# Substitutions in a minibinder against an Alkalibacterium DUF2507 protein

The surface this binder covers is mostly helical and largely hydrophobic, with leucine, isoleucine and aromatic side chains beside a short stretch of loop. It belongs to a DUF2507 domain-containing protein from Alkalibacterium, and the 63-residue minibinder lays two helices against it.

Target sequence: MTDESNQDVLFDGLALIRDTLLPNLLKEDQSAILYWAGKELARDFAFSDFQELAQAVKRLSFGTIELKEHKKTAYRIHLTGAAIESRLKRNQKADFSLEAGFLAEAIQQLSGYYSEGSWQTSTSQQHVDIRIESDPKEKITEQTY

Starting binder: SEEEKKKIFKMIMDIALDLYEKAIEIAEKNDDDDDDDDKKAEILGLALLPFLIVNSIYKYLFS

In silico complex, binder last:
């Protein structure tokens, strides 16, 4: 068996968890709960720049991120990778709220301003577009865990 | 509905554990491959992701 065949087993199991079992567990609240969970995960990290964020995203196996556009308060990020493509090929309804929440919190740490995120799949089903908006009127106060 | 949530949670944990064991096997097979510390980390990260997710939503599940 090739190494790619072994990775397909991992992708199949992850898809079962993320695209069948978690939706059945969380029901109509899935997107909101996963978005919040992504923010909680990101709070356990400290990022000093986008490159450190990209490394963390890869180590957590969310995929590869590329900053496509950064204007004053808006970030356009592409999320790609074999796992992303596999999920989208198998499930048009794959939910990426977890990743959006993680990135929203990370950008909040980097920018210092309250930030929220959203996601949308590409028409080609080859990447996820994640958009983060920061609010320059809401500076983040220091938090304790 | 509480019995159904417990059943689904157990299924998630059983599958996550099986994936973790498989990821270790794959990582050990690749241990002698050239330049692939990043691949090993990715494989192990894939297997750990379900545990991170469940840990983050624990209060929704059982609090």
């Amino acid at each position: 068996m090739t190494d790619e065949s072994n990775q397909d087993v991992l992708f199949d199991g992850l898809a079962l968890i993320r695209d069948t079992l978690l939706p059945n567990l969380l029901k109509e609240d899935q997107s909101a709960i996963l978005y919040w969970a992504g923010k909680e995960l990101a709070r356990d990290f400290a990022f000093s720049d986008f490159q450190e964020l990209a490394q963390a995203v890869k180590r957590l196996s969310f995929g590869t991120i590329e900053l496509k556009e950064h204007k004053k308060t808006a970030y356009r990020i592409h999320l790609t990778g074999a796992a992303i493509e596999s999920r989208l090929k198998r499930n048009q309804k794959a939910d990426f709220s977890l990743e959006a929440g993680f990135l929203a919190e990370a950008i909040q740490q980097l920018s210092g301003y309250y930030s929220e995120g959203s996601w949308q799949t590409s028409t080609s089903q080859q990447h996820v577009d994640i958009r983060i908006e920061s609010d320059p009127k809401e500076k983040i106060t220091e938090q304790t865990y | 509905s509480e019995e159904e949530k417990k059943k689904i949670f157990k299924m998630i944990m059983d599958i996550a554990l099986d994936l973790y064991e498989k990821a270790i096997e794959i990582a050990e097979k690749n241990d002698d491959d050239d330049d692939d510390d990043d691949k090993k980390a990715e494989i192990l990260g894939l297997a750990l992701l379900p545990f991170l997710i469940v840990n983050s939503i624990y209060k929704y599940l059982f609090s």

All structures and binding changes here come from computational prediction, with nothing measured at the bench. Each step makes substitutions in the incumbent, meaning the best design so far. Residues belong to the binder unless I label them as the target's.

## Step 1: L19→F/I26→L/S56→K

The predicted verdict on L19→F/I26→L/S56→K is reduced binding. In helix 1, F19 loses leucine's contact with target L14, and L26 lets go of target L10. In helix 2, K56 gains a salt bridge to target D44. The aromatic ring may fit poorly, and the new charge pair does not rescue the combination.

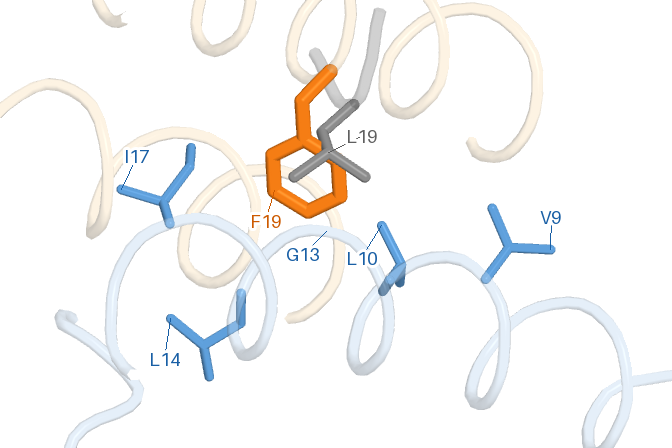
L19→F beside target L10, G13 and L14, with the old side chain gray, the new one orange and target residues blue. Dashes in these pictures mark polar contacts in a single prediction; the text counts only contacts that most of the models share.

## Step 2: S1→G/I8→G/I57→V

Per the model, binding moves upward after S1→G/I8→G/I57→V, making this the incumbent. Position 1 has no lasting contact. G8 gives up most of isoleucine's packing, but F9 now settles against target L22, L25 and L26, while V57 shifts from target I33 to target L26 and A37. Removing bulk plausibly lets this end of the binder reseat.

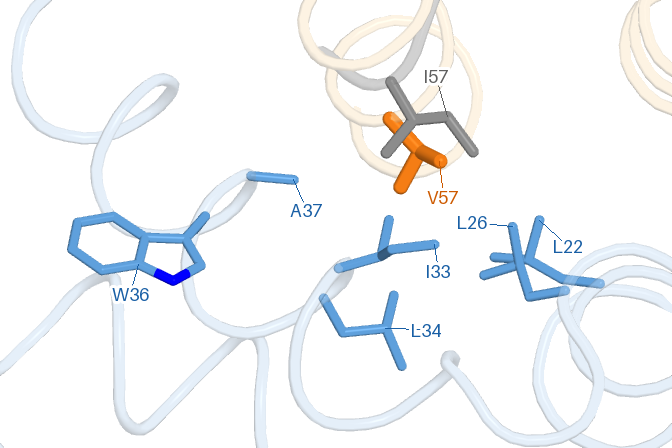
I57→V among target L22, L26, I33 and A37.

## Step 3: I15→F/E42→K/I43→L

In this binder, I15→F/E42→K/I43→L sharply reduces predicted binding. F15 keeps target I17 and adds target G13 and L16, L43 adds target Q7, and position 42 still only grazes target S61. The added contacts do not explain the loss, though a ring at 15 may crowd the target helix.

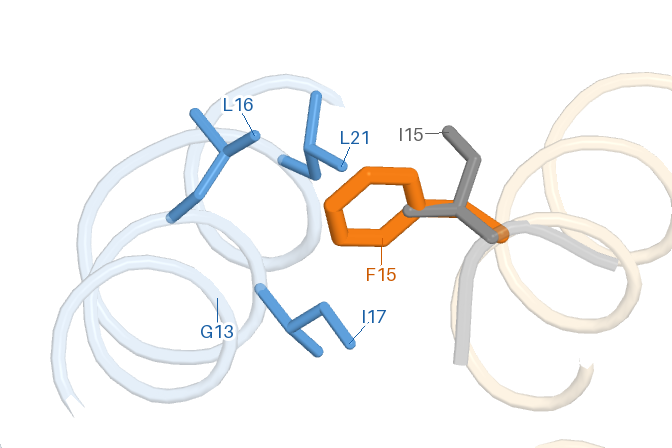
I15→F facing target G13, L16, I17 and L21.

## Step 4: F9→I/E42→F/I53→V/L61→Q

With F9→I/E42→F/I53→V/L61→Q included, the binder is expected to fall far below the incumbent. It can no longer be placed reliably, so its new contacts are unknown. Previously F9 met target L22, L25 and L26, I53 met target R18 and L98, and L61 met target I33. Trimming several hydrophobic contacts together could be the cause.

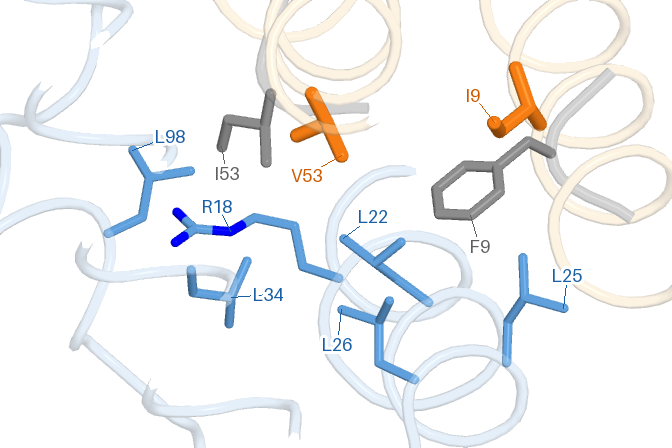
I53→V and F9→I, overlaid on the earlier pose, near target R18, L22, L25 and L98.

## Step 5: P50→Q

The computed verdict on P50→Q is improved binding, and it carries forward. Q50 keeps target L14 but loses target I17. Elsewhere I12 gains target L22, while L46 loses target F11 and its backbone hydrogen bond to target S61. Those trades hardly explain a gain. Proline lacks the amide hydrogen that a helix uses for bonding, so the likelier benefit is a better-formed helix 2.

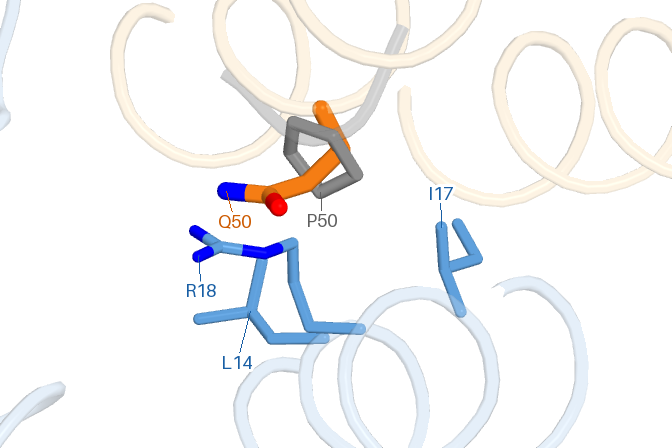
P50→Q beside target L14, I17 and R18.

## Step 6: A41→E

Modelled binding after A41→E moves neither clearly up nor down, so the incumbent stays. Alanine only brushes target S61, and glutamate finds no lasting partner, as suits a position on the rim.

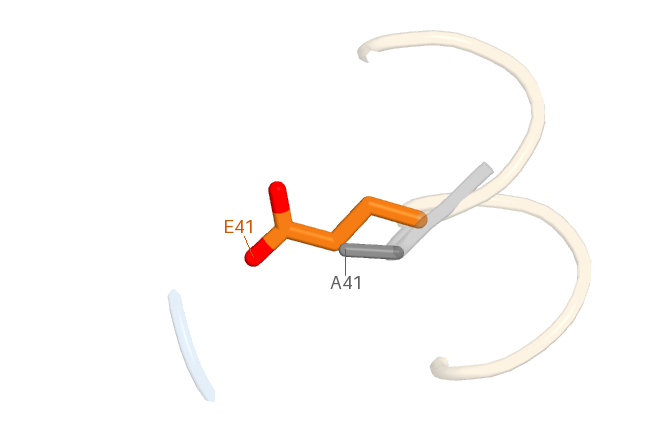
A41→E, with no target residue near enough to draw.

## Step 7: A41→E/I43→A/Q50→P

Here A41→E/I43→A/Q50→P greatly reduces predicted binding. E41 forms a salt bridge with target R59, A43 nearly loses target L10, and P50 regains target I17. Since A41→E alone is about neutral, suspicion falls on the restored proline, which undoes step 5, and on the shortened side chain at 43.

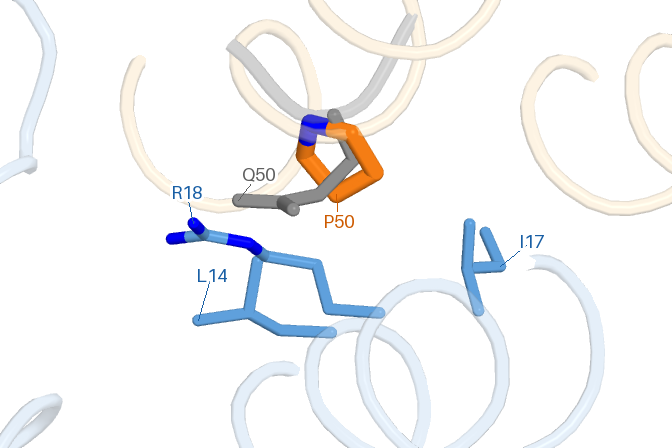
Q50→P beside target L14, I17 and R18.

## Step 8: I15→V/A41→Q/E42→P/L61→Y

Carrying I15→V/A41→Q/E42→P/L61→Y, the binder is predicted to underperform the incumbent. V15 adds target L21 and Y61 adds target L26, but F9 loses target L22 and L26. Positions 41 and 42 remain marginal to target S61. Either the disturbed packing or another helical proline could be responsible.

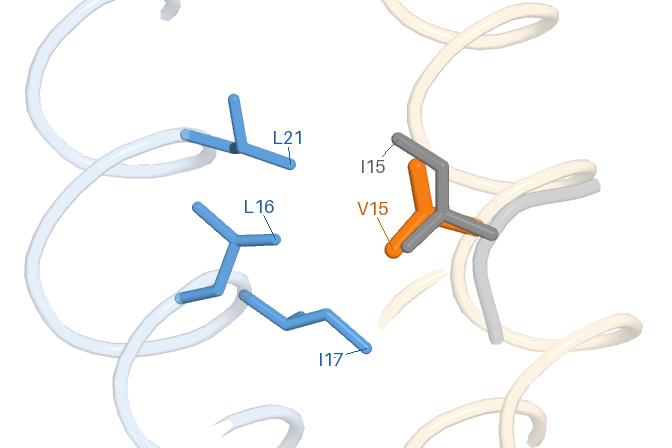
I15→V facing target L16, I17 and L21.

## Step 9: M11→I/I12→L/I15→A/S56→Q

For M11→I/I12→L/I15→A/S56→Q, the predicted verdict is improved binding, and all four are kept. I11 reaches target L21 where methionine had no stable contact, while L12 and A15 retain their predecessors' partners. Q56 trades a hydrogen bond to the backbone of target A37 for packing against target A37 and L41.

F9 loses its leucine contacts, but L19, K22 and I26 gain target I17, V9 and L10 respectively. A small residue at 15 may let the helices nest better, although this step does not isolate it.

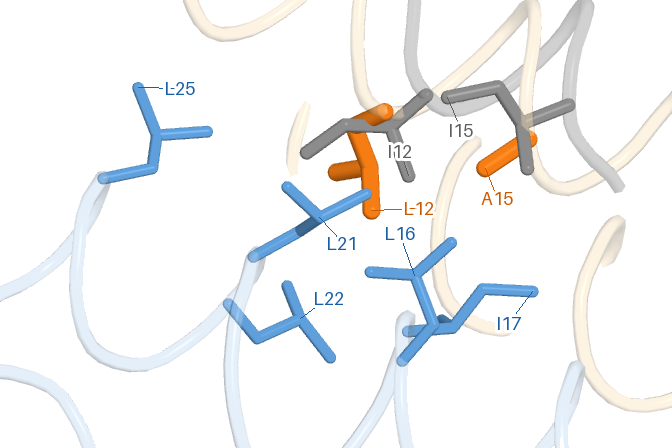
I12→L and I15→A along target I17, L21 and L22.

## Step 10: A15→P/I26→V/I43→M

According to the model, A15→P/I26→V/I43→M sends binding steeply downward. P15 adds target L21, V26 loses target L10, and M43 adds target Q7. Contacts gained in step 9 also disappear: I11 with target L21, and L19 with target I17. As these flank position 15, a proline distortion of helix 1 is a reasonable inference.

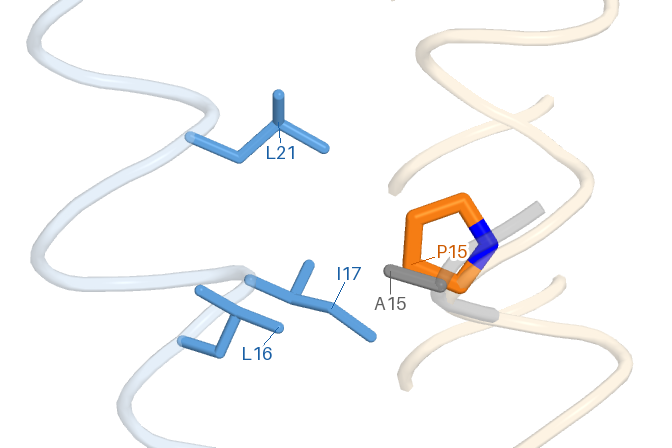
A15→P facing target L16, I17 and L21.

## Step 11: D18→E/L19→Q/I43→A

In this design, D18→E/L19→Q/I43→A lowers predicted binding. Position 18 stays off the interface. Q19 hydrogen-bonds to the backbone of target L10 but loses target I17, and A43 scarcely reaches target L10. The polar bond seems a poor exchange for hydrophobic cover on this patch.

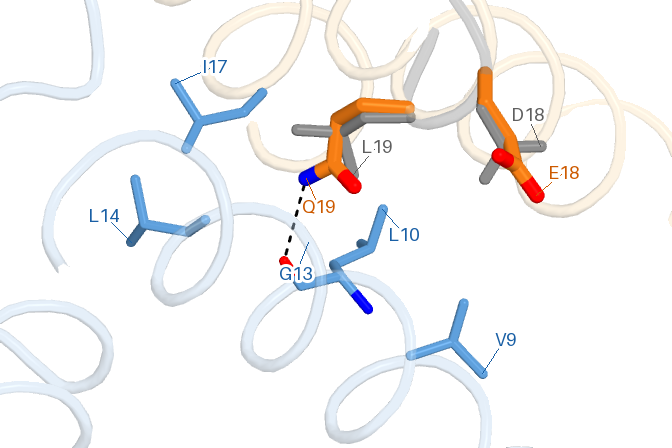
L19→Q and D18→E near target L10, G13 and I17.

## Step 12: N30→L/F51→L/Y60→K

With N30→L/F51→L/Y60→K in place, the binder is expected to outbind the incumbent, and it takes over. L30 drops faint contacts with target D3 and N6, and position 51 stays clear of the target. K60 lies against target I33 and W36 as tyrosine did, presumably using its long aliphatic stem. F9 regains target L25, but the contacts leave the source of the gain unclear.

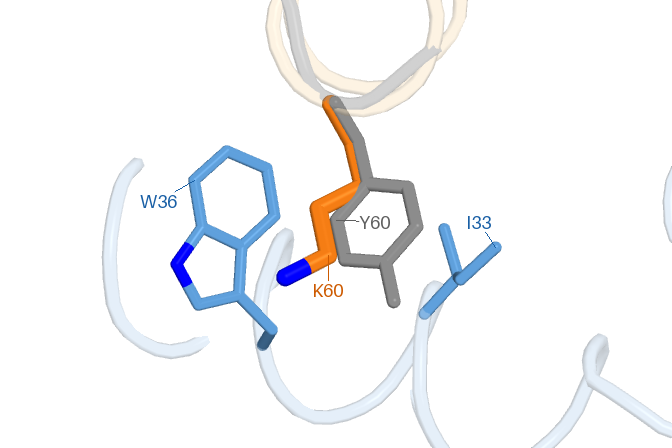
Y60→K beside target I33 and W36.

## Step 13: I26→S

The modelled verdict on I26→S is essentially unchanged binding, so I26 stays. Isoleucine covers target N6, V9 and L10, whereas serine only skims target N6 and L10, and L52 picks up target L41. Position 26 evidently tolerates losing its packing here, which makes it a weaker suspect in steps 1 and 10.

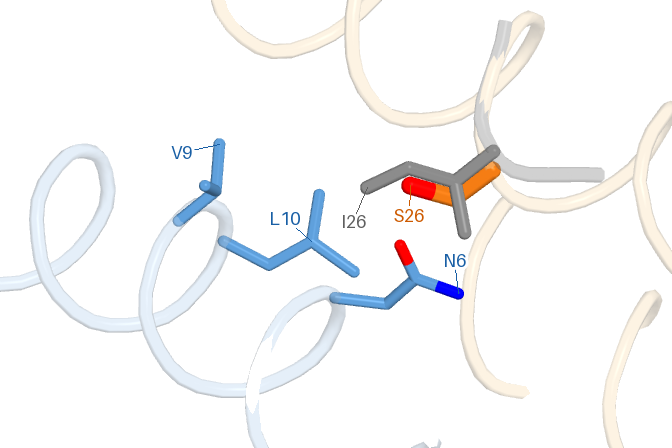
I26→S near target N6, V9 and L10.

## Step 14: K22→G/A23→K/E42→L

Per the model, binding drops a long way after K22→G/A23→K/E42→L, and no trustworthy bound arrangement emerges. In the incumbent, K22 rests against target V9, with A23 just touching target L10 and E42 just touching target S61. Glycine may loosen helix 1, or lysine may not fit at 23, but both are guesses.

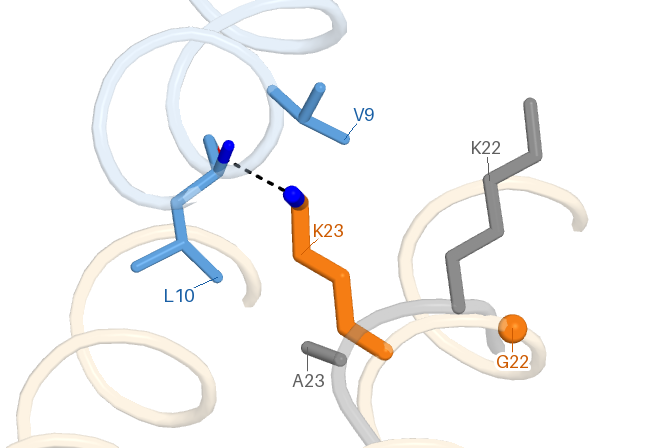
A23→K and K22→G near target V9 and L10.

## Step 15: I53→N

On its own, I53→N greatly reduces predicted binding and leaves the binder's placement uncertain. I53 sits against target L98, in a neighbourhood rich in leucines. Asparagine is not much smaller, but its amide needs hydrogen-bond partners, so burying it there is probably costly.

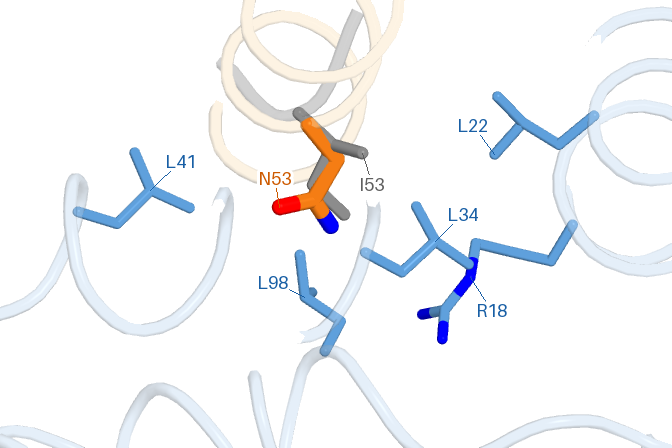
I53→N, overlaid on the earlier pose, among target R18, L22, L34, L41 and L98.

## Step 16: L12→M/I26→V/L46→R/K60→L

As long as it carries L12→M/I26→V/L46→R/K60→L, the binder is predicted to trail the incumbent badly. R46 keeps the backbone hydrogen bond to target S61 but loses target L14. M12 spreads onto target I17 and L21, V26 retains only target N6, and L60 swaps target I33 for target A37. I11, L19 and K22 also lose contacts. A charge in the hydrophobic site at 46 is a plausible culprit, though it is never tested alone.

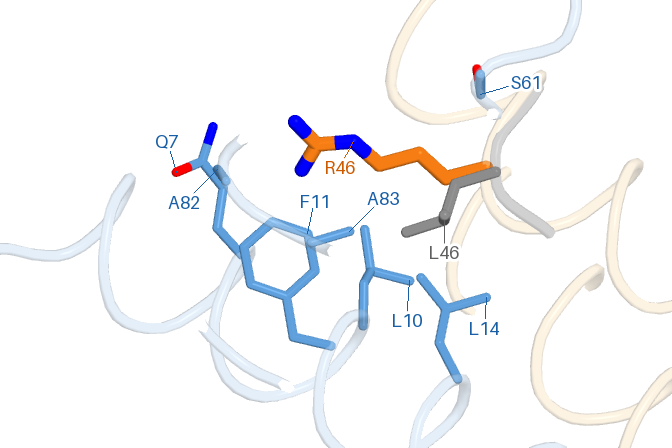
L46→R among target F11, L14, S61 and A83.

## Step 17: F9→M/K22→R/L49→A/L61→V

The computed verdict on F9→M/K22→R/L49→A/L61→V is roughly unchanged binding, and the incumbent stands. R22 keeps target V9, A49 shifts from target F62 to target L60, and M9 and V61 retain only light contact with target L25 and L26 respectively. These sites appear tolerant, though new contacts from L12 and L46 may compensate.

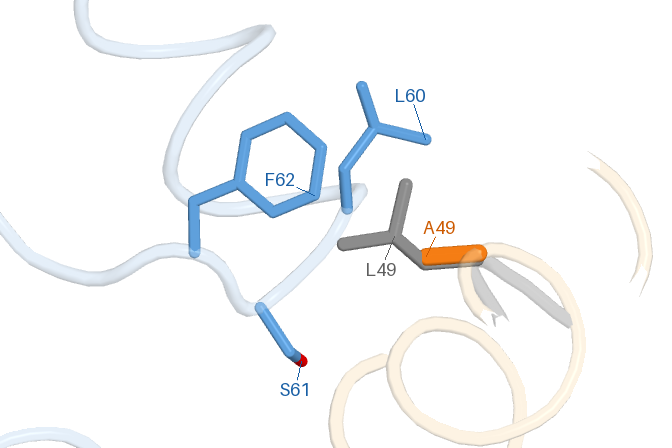
L49→A beside target L60, S61 and F62.

## The resulting design

The best design comes from step 12, and its predicted binding is far better than the starting binder's, with a confidently modelled interface. It carries S1→G/I8→G/M11→I/I12→L/I15→A/N30→L/P50→Q/F51→L/S56→Q/I57→V/Y60→K.

Final binder: GEEEKKKGFKILMDAALDLYEKAIEIAEKLDDDDDDDDKKAEILGLALLQLLIVNQVYKKLFS

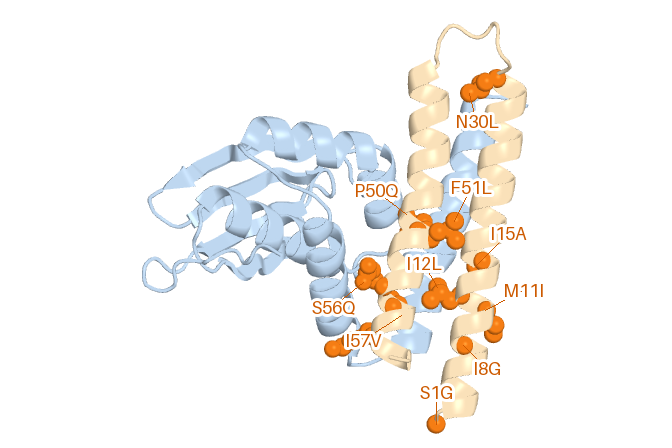
The final complex, with the target pale blue, the binder pale orange and side chains that differ from the start as orange spheres.

## What this target wants

The predictions favor two uninterrupted helices presenting a mainly aliphatic face. The clearest evidence comes from single substitutions: isoleucine is strongly preferred to asparagine at 53, against target L98, and glutamine is preferred to proline at 50, beside target L14 and I17.

Grouped substitutions give less certain support for keeping L19, I43 and L46 over the target patch of L10, F11, L14 and I17. They also favor small residues at 8 and 15, with I11, L12 and V57 covering target L21 and L22. Toward the edge, long polar side chains are accommodated: Q56 meets target A37 and L41, K60 meets target I33 and W36, and K39 forms an untested salt bridge with target D3. Positions 26 and 41 each tolerate the substitution tried there alone.

The predictions argue against proline within either helix and polar or charged replacements for the central hydrophobic residues, and more tentatively against aromatic bulk at 15 or 19. An added salt bridge or hydrogen bond does not rescue the variants that have those features.